Researcher: The target is the bacterial glutaredoxin-like protein NrdH: MTAINIKSARVVIYTTLRCPHCQHLKRWLKRNKVPFLDFNVGKPGKMQKQFFEIGGQTVPLIVIGSNKFVGFNPNQLKKVLQREGLL

The starting minibinder is: NDEEEEEEEEIQETKGFYFFVFENRFRKLRKKVEDNGLSELAERYLIKWSQMEDSLFMMLHLAKNLKEVKRAYRIAKIMIDKLERKIDKLLN

Predicted structure:
Amino acid sequence: MTAINIKSARVVIYTTLRCPHCQHLKRWLKRNKVPFLDFNVGKPGKMQKQFFEIGGQTVPLIVIGSNKFVGFNPNQLKKVLQREGLL
Amino acid sequence: NDEEEEEEEEIQETKGFYFFVFENRFRKLRKKVEDNGLSELAERYLIKWSQMEDSLFMMLHLAKNLKEVKRAYRIAKIMIDKLERKIDKLLN
């Protein structure tokens, strides 16, 4: 059985307020003109529940397609985005 | 200005909620297709669904107010509901 391989190179980030690494990530993405959606998970609600369901523990969490990256690592992020055609 | 910051937070949270509604539906339907065996036609509908979600993502990214966010949601919902019905018909 062949699994359906549908790739969508969309950048979603999970952040909280008062998070310096989250602010650095957002600034980096904006500077590089990378479209993204920013989901605040600092308070109870559906977004926080989804964050935990996908295995989120700390912020920022970056989801690009099917891949998850914890924290802000600009060199790693640049390589992944270039591979996905988003840079 | 606290009111502008609160409005922006509501806009971002609404964008997130709408986007995840379709991601959850897609994930569930994709699993049903995989569990019942693959058909070429069902795979083509799932690809179209993914393309509509890409369009939704960009509409949400560019939306500046709740009216635009809700419009993006309504546009995407019409097309995705049609695709889901077509896939469900193939599976049932």

Modeller: All structures and effects on binding here are computed, not measured.

Researcher: The first trial is S50P, in the binder's second helix. What happens?

Modeller: Predicted affinity is about the same, so the starting design remains the baseline. Serine only grazes the target's K7 and R10, and so does proline. Proline can strain a helix, but no clear cost appears here.

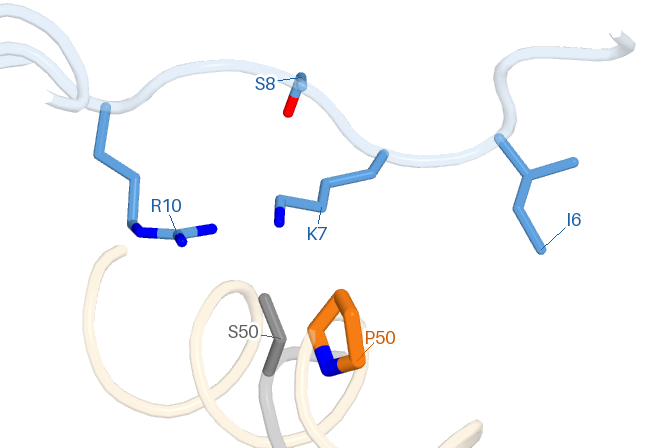
S50P, with the old side chain in gray, the new one in orange, and target residues I6, K7, S8 and R10 in blue. The close-ups each come from a single predicted structure, whose polar contacts are dashed; the text follows the consensus of the predictions, so the two can differ.

Researcher: And S50D, at the same position?

Modeller: Predicted affinity is higher, and D50 joins the baseline. Aspartate turns a glancing contact into a hydrogen bond with the target's S8 and a salt bridge with its R10. A negative charge probably suits this polar, positively charged loop.

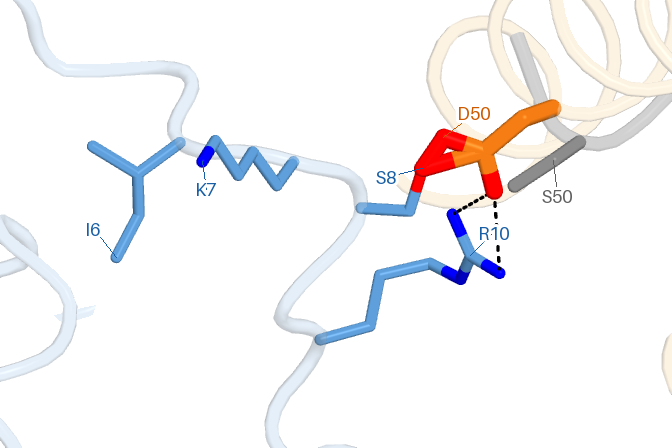
S50D beside target residues I6, K7, S8 and R10.

Researcher: What about G16A in the first helix, with F57H and H61Y in the second?

Modeller: Together they raise predicted affinity, and all are kept. Alanine rests against the target's F39 and M47, which glycine hardly reaches. H57 retains most of phenylalanine's packing and hydrogen-bonds to the backbone of target V11. Y61 still lies against target P35 and F36, though histidine's hydrogen bond to the F36 backbone is gone. No single mutation can take the credit.

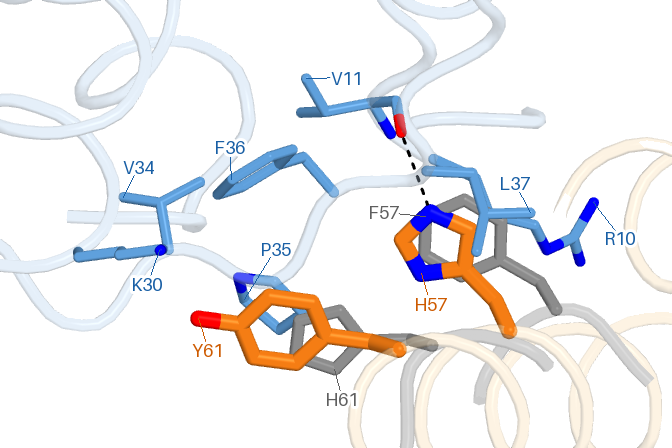
F57H and H61Y with target residues including R10, V11, P35, F36 and L37.

Researcher: How do Q12M, A16E and D50K fare?

Modeller: Predicted affinity is far lower, so the baseline stands. No reliable bound structure emerges, leaving only the old contacts as clues. Methionine cannot replace Q12's hydrogen bond to the backbone of target N40. Glutamate brings charge to a position facing the target's nonpolar F39 and M47, and lysine reverses the charge paired with its R10. Any of these could hurt.

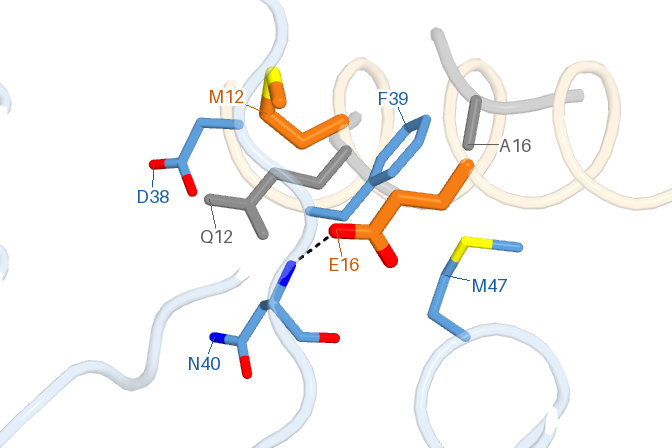
A16E and Q12M with target residues D38, F39, N40 and M47.

Researcher: What follows from R30P in the first helix, plus L46F and D54I in the second?

Modeller: A large drop in predicted affinity, and none is kept. The variant cannot be placed confidently on the target. In the baseline, R30 hydrogen-bonds to the backbone of target I6, L46 packs against that same residue, and D54 pairs with target R10. A distorted helix, crowding by phenylalanine and a missing salt bridge are all plausible causes.

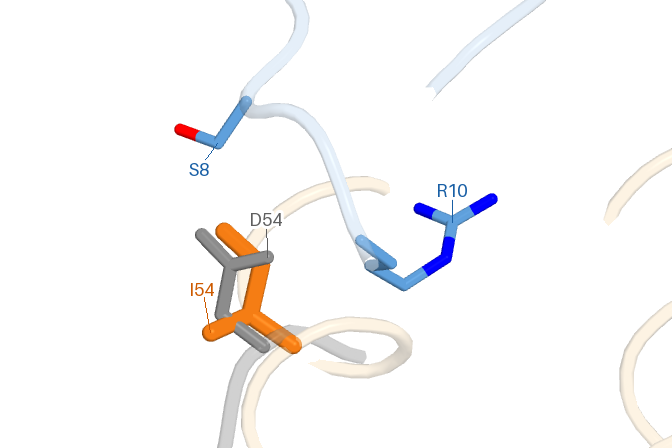
D54I with target residues S8 and R10.

Researcher: And E43I and H57T, with I75R in the third helix?

Modeller: Predicted affinity is lower, and the baseline is unchanged. I43 only brushes target I4, where glutamate packs. T57 still meets the target's R10 and L37, but loses P35, F36 and the hydrogen bond to V11, perhaps because it is too short. Position 75 has no lasting target contact either way, although it could affect the binder's fold.

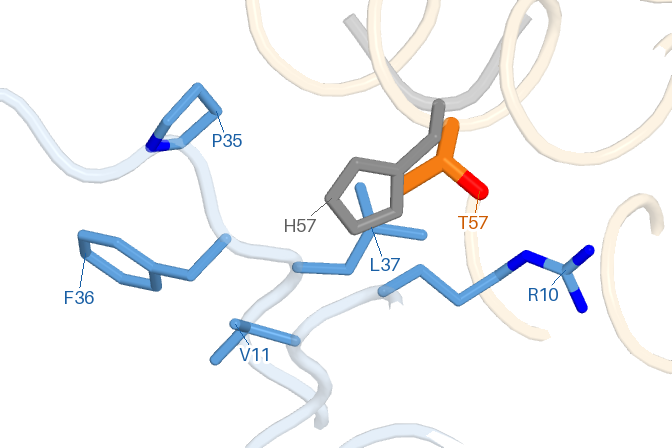
H57T among target residues R10, V11, P35, F36 and L37.

Researcher: What do Q12H, R30F and D50E do?

Modeller: They leave predicted affinity much lower and are discarded. The binding arrangement is too uncertain to assign new contacts. The mutations may disturb the hydrogen bonds from Q12 and R30 to the target backbone at N40 and I6. Glutamate preserves D50's charge, but its extra length might fit poorly beside target R10. This trial cannot separate those effects.

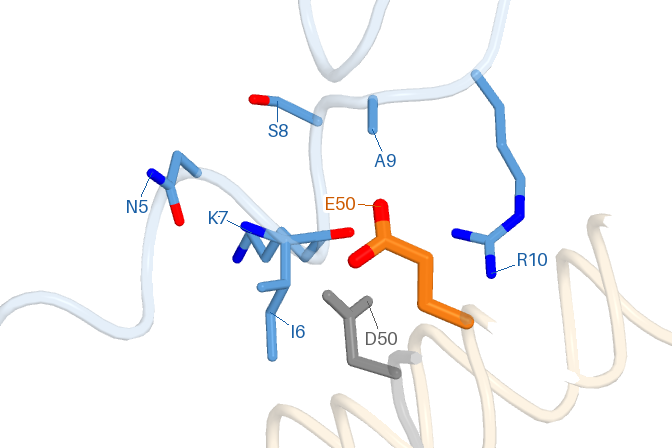
D50E alongside the target segment from N5 to R10.

Researcher: How about R27D and R30I in the first helix, with E53L in the second?

Modeller: Predicted affinity is higher, making this the baseline. R27 has no steady partner, whereas D27 forms a salt bridge with target K7, as the binder's E23 now does too. I30 trades the hydrogen bond to target I6 for packing against target A3. L53 gives up a salt bridge to target R10 but still lies against it. Better charge pairing around K7 may outweigh the losses, though no mutation is isolated.

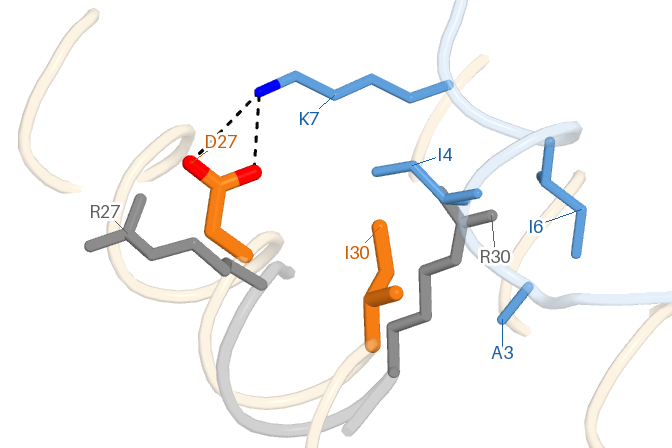
R30I and R27D near target residues A3, I4, I6 and K7.

Researcher: What does Y61W do alone?

Modeller: It lowers predicted affinity, so tyrosine stays. Both rings sit against the target's P35 and F36. Elsewhere, binder E43 loses target I6, while binder F17 and I30 pick up target K46 and K7, respectively. These contacts do not clearly explain the decline.

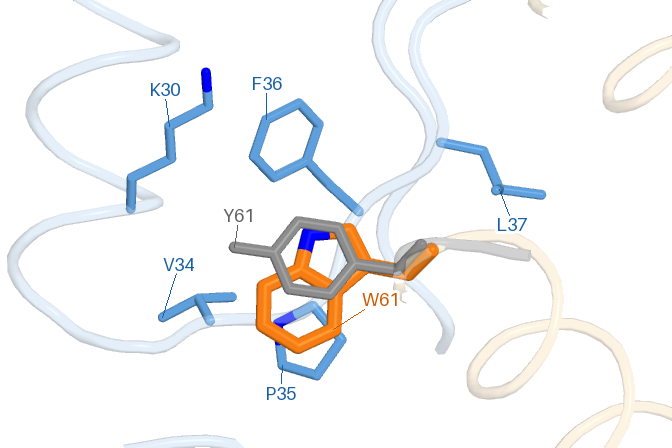
Y61W with target residues K30, V34, P35, F36 and L37.

Researcher: And D50F?

Modeller: Predicted affinity falls sharply, and aspartate is retained. Phenylalanine still packs along the target's I6, K7 and S8, but the hydrogen bonds to S8 and R10 and the salt bridge to R10 disappear. Binder E23 also loses its salt bridge to target K7. Packing alone apparently cannot replace this polar network.

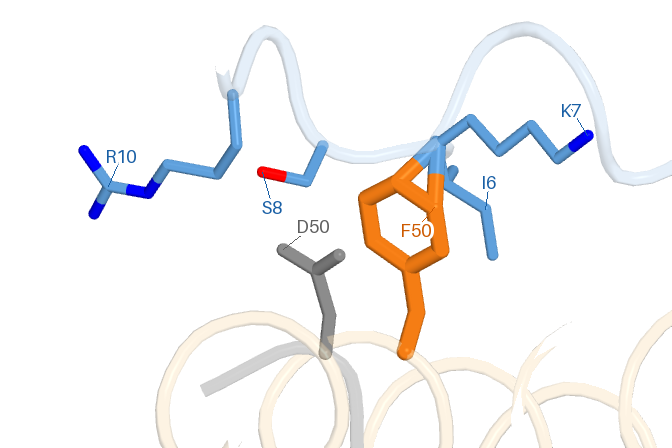
D50F beside target residues I6, K7, S8 and R10.

Researcher: What is the result of combining A16I, F20E and Y61Q?

Modeller: Far lower predicted affinity, so the baseline holds. There is no dependable model of this complex. The mutations remove the rings of F20, which covers target F39, M47 and Q50, and Y61, which covers target P35 and F36. Polar replacements probably suit these largely nonpolar patches poorly, and branched isoleucine may not fit where alanine does.

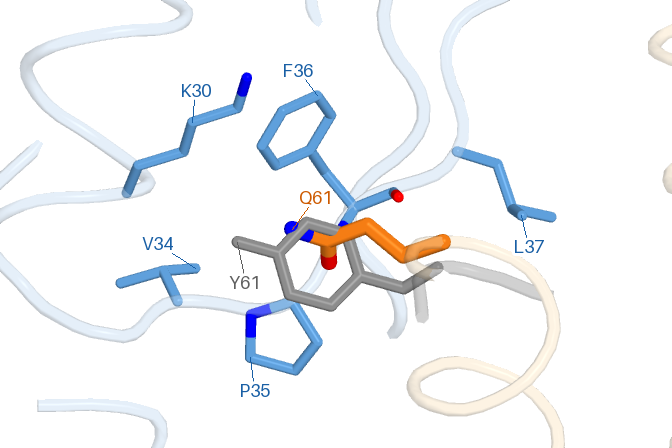
Y61Q with target residues K30, V34, P35, F36 and L37.

Researcher: What about A16M by itself?

Modeller: Predicted affinity is higher, and M16 is carried forward. Methionine keeps alanine's contacts with target F39 and M47 and extends to K46 and Q50. Its flexible, nonpolar chain seems to fill space that alanine leaves open. Nearby, binder Q12 gains packing against F39 and M47 and a hydrogen bond to the backbone of target D38.

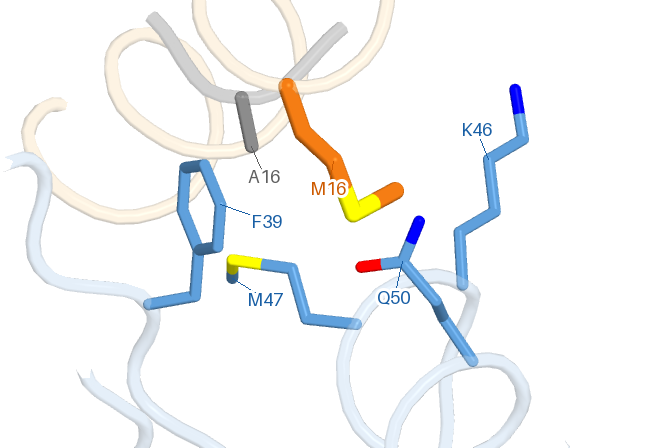
A16M among target residues F39, K46, M47 and Q50.

Researcher: How does L53D compare with that baseline?

Modeller: Its predicted affinity is much lower, so leucine stays. Aspartate keeps the packing against target R10 and even adds a salt bridge, so the local contacts do not explain the result. Another negative charge beside the binder's D50 and D54 may be costly, and aspartate favors helices less than leucine. Binder Q12 also loses its contacts with target D38 and F39.

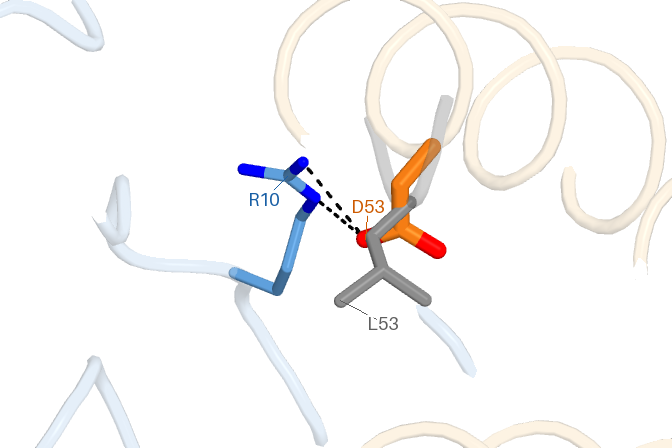
L53D beside target residue R10.

Researcher: And E9I, E13V and F20L, all in the first helix?

Modeller: Predicted affinity drops steeply, and the set is left behind. Where this variant would sit is uncertain. In the baseline, E9 hardly meets the target, E13 lies against its M47, and F20 against its F39 and Q50. Losing the ring may matter, as may the poorer helix-forming tendency of valine, but neither is tested alone.

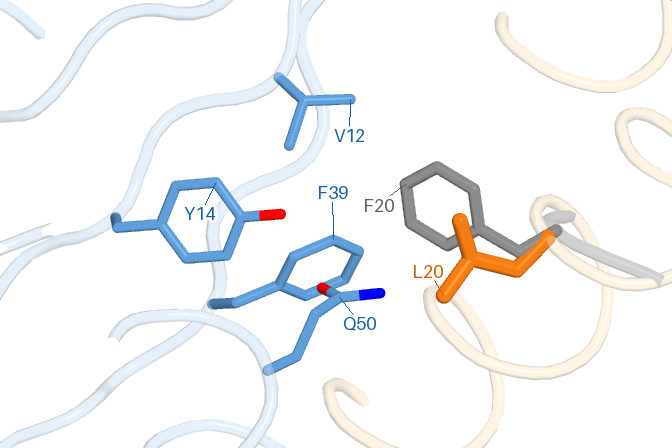
F20L, overlaid on the earlier design's pose, with target residues V12, Y14, F39 and Q50.

Researcher: What happens with E43V, L53Y and D54Q in the second helix?

Modeller: Predicted affinity is lower, and none is adopted. Valine largely loses glutamate's contact with target I6. Tyrosine lies against target R10, as leucine does, while Q54 replaces a salt bridge to that arginine with a hydrogen bond. Reduced packing and weaker charge pairing could both contribute.

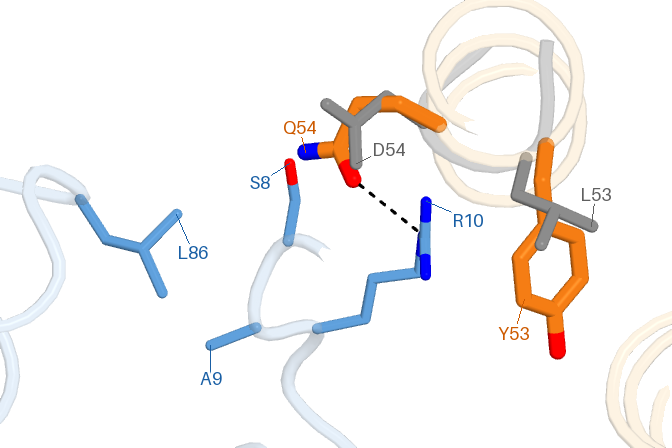
D54Q and L53Y with target residues S8, A9, R10 and L86.

Researcher: And H57A on its own?

Modeller: Predicted affinity is far lower, so histidine remains. H57 nestles among the target's R10, P35, F36 and L37 and hydrogen-bonds to its V11 backbone. Alanine merely grazes L37, and binder L60 loses its contact with that residue too. A methyl group is probably too small for this site.

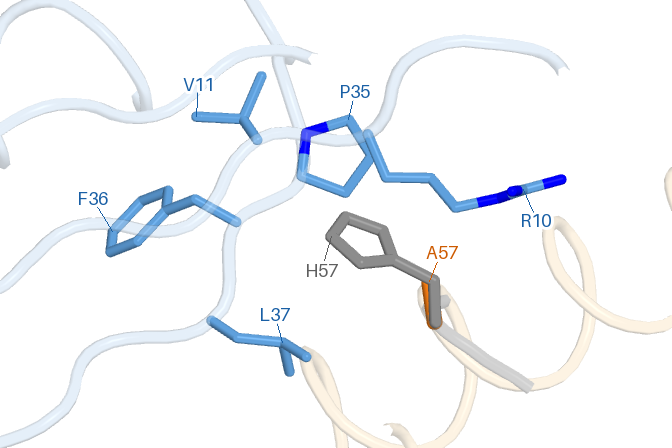
H57A among target residues R10, V11, P35, F36 and L37.

Researcher: Which design is best overall?

Modeller: The one carrying G16M, R27D, R30I, S50D, E53L, F57H and H61Y relative to the start. Its predicted affinity is far higher than the starting design's, and its interface is modelled with confidence.

Its sequence is: NDEEEEEEEEIQETKMFYFFVFENRFDKLIKKVEDNGLSELAERYLIKWDQMLDSLHMMLYLAKNLKEVKRAYRIAKIMIDKLERKIDKLLN

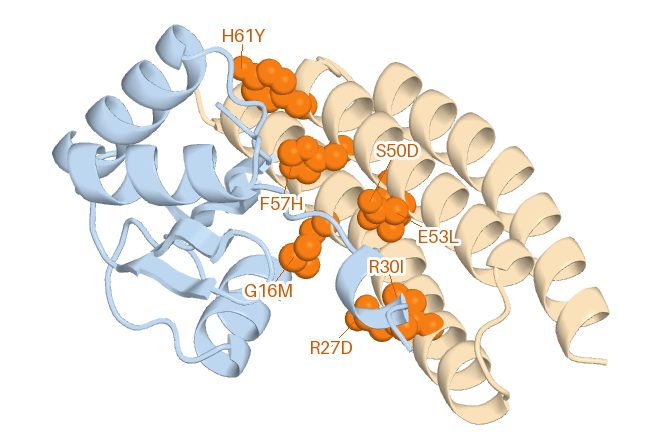
The whole final complex, with the target in pale blue, the binder in pale orange, and side chains that differ from the start as orange spheres.

Researcher: What does this target want from a binder?

Modeller: The predictions favor well-placed acidic side chains around the target's K7 and R10. Aspartate at binder position 50 has the clearest support, with E23, D27 and D54 supplying further salt bridges. More acid is not always favored: leucine does much better than aspartate at 53.

They also favor nonpolar cover over the target's F39 and M47 region, from a flexible methionine at binder position 16 and probably an aromatic ring at 20, although that ring is only changed in combination. Nearby, binder Q12 hydrogen-bonds to the target backbone. Around the target's P35 to L37, the preferred binder residues are histidine at 57, which combines packing with a hydrogen bond, and tyrosine rather than tryptophan at 61.

The predictions argue most directly against phenylalanine at 50, aspartate at 53 and alanine at 57. Less certainly, they discourage charged side chains at 16 and 20.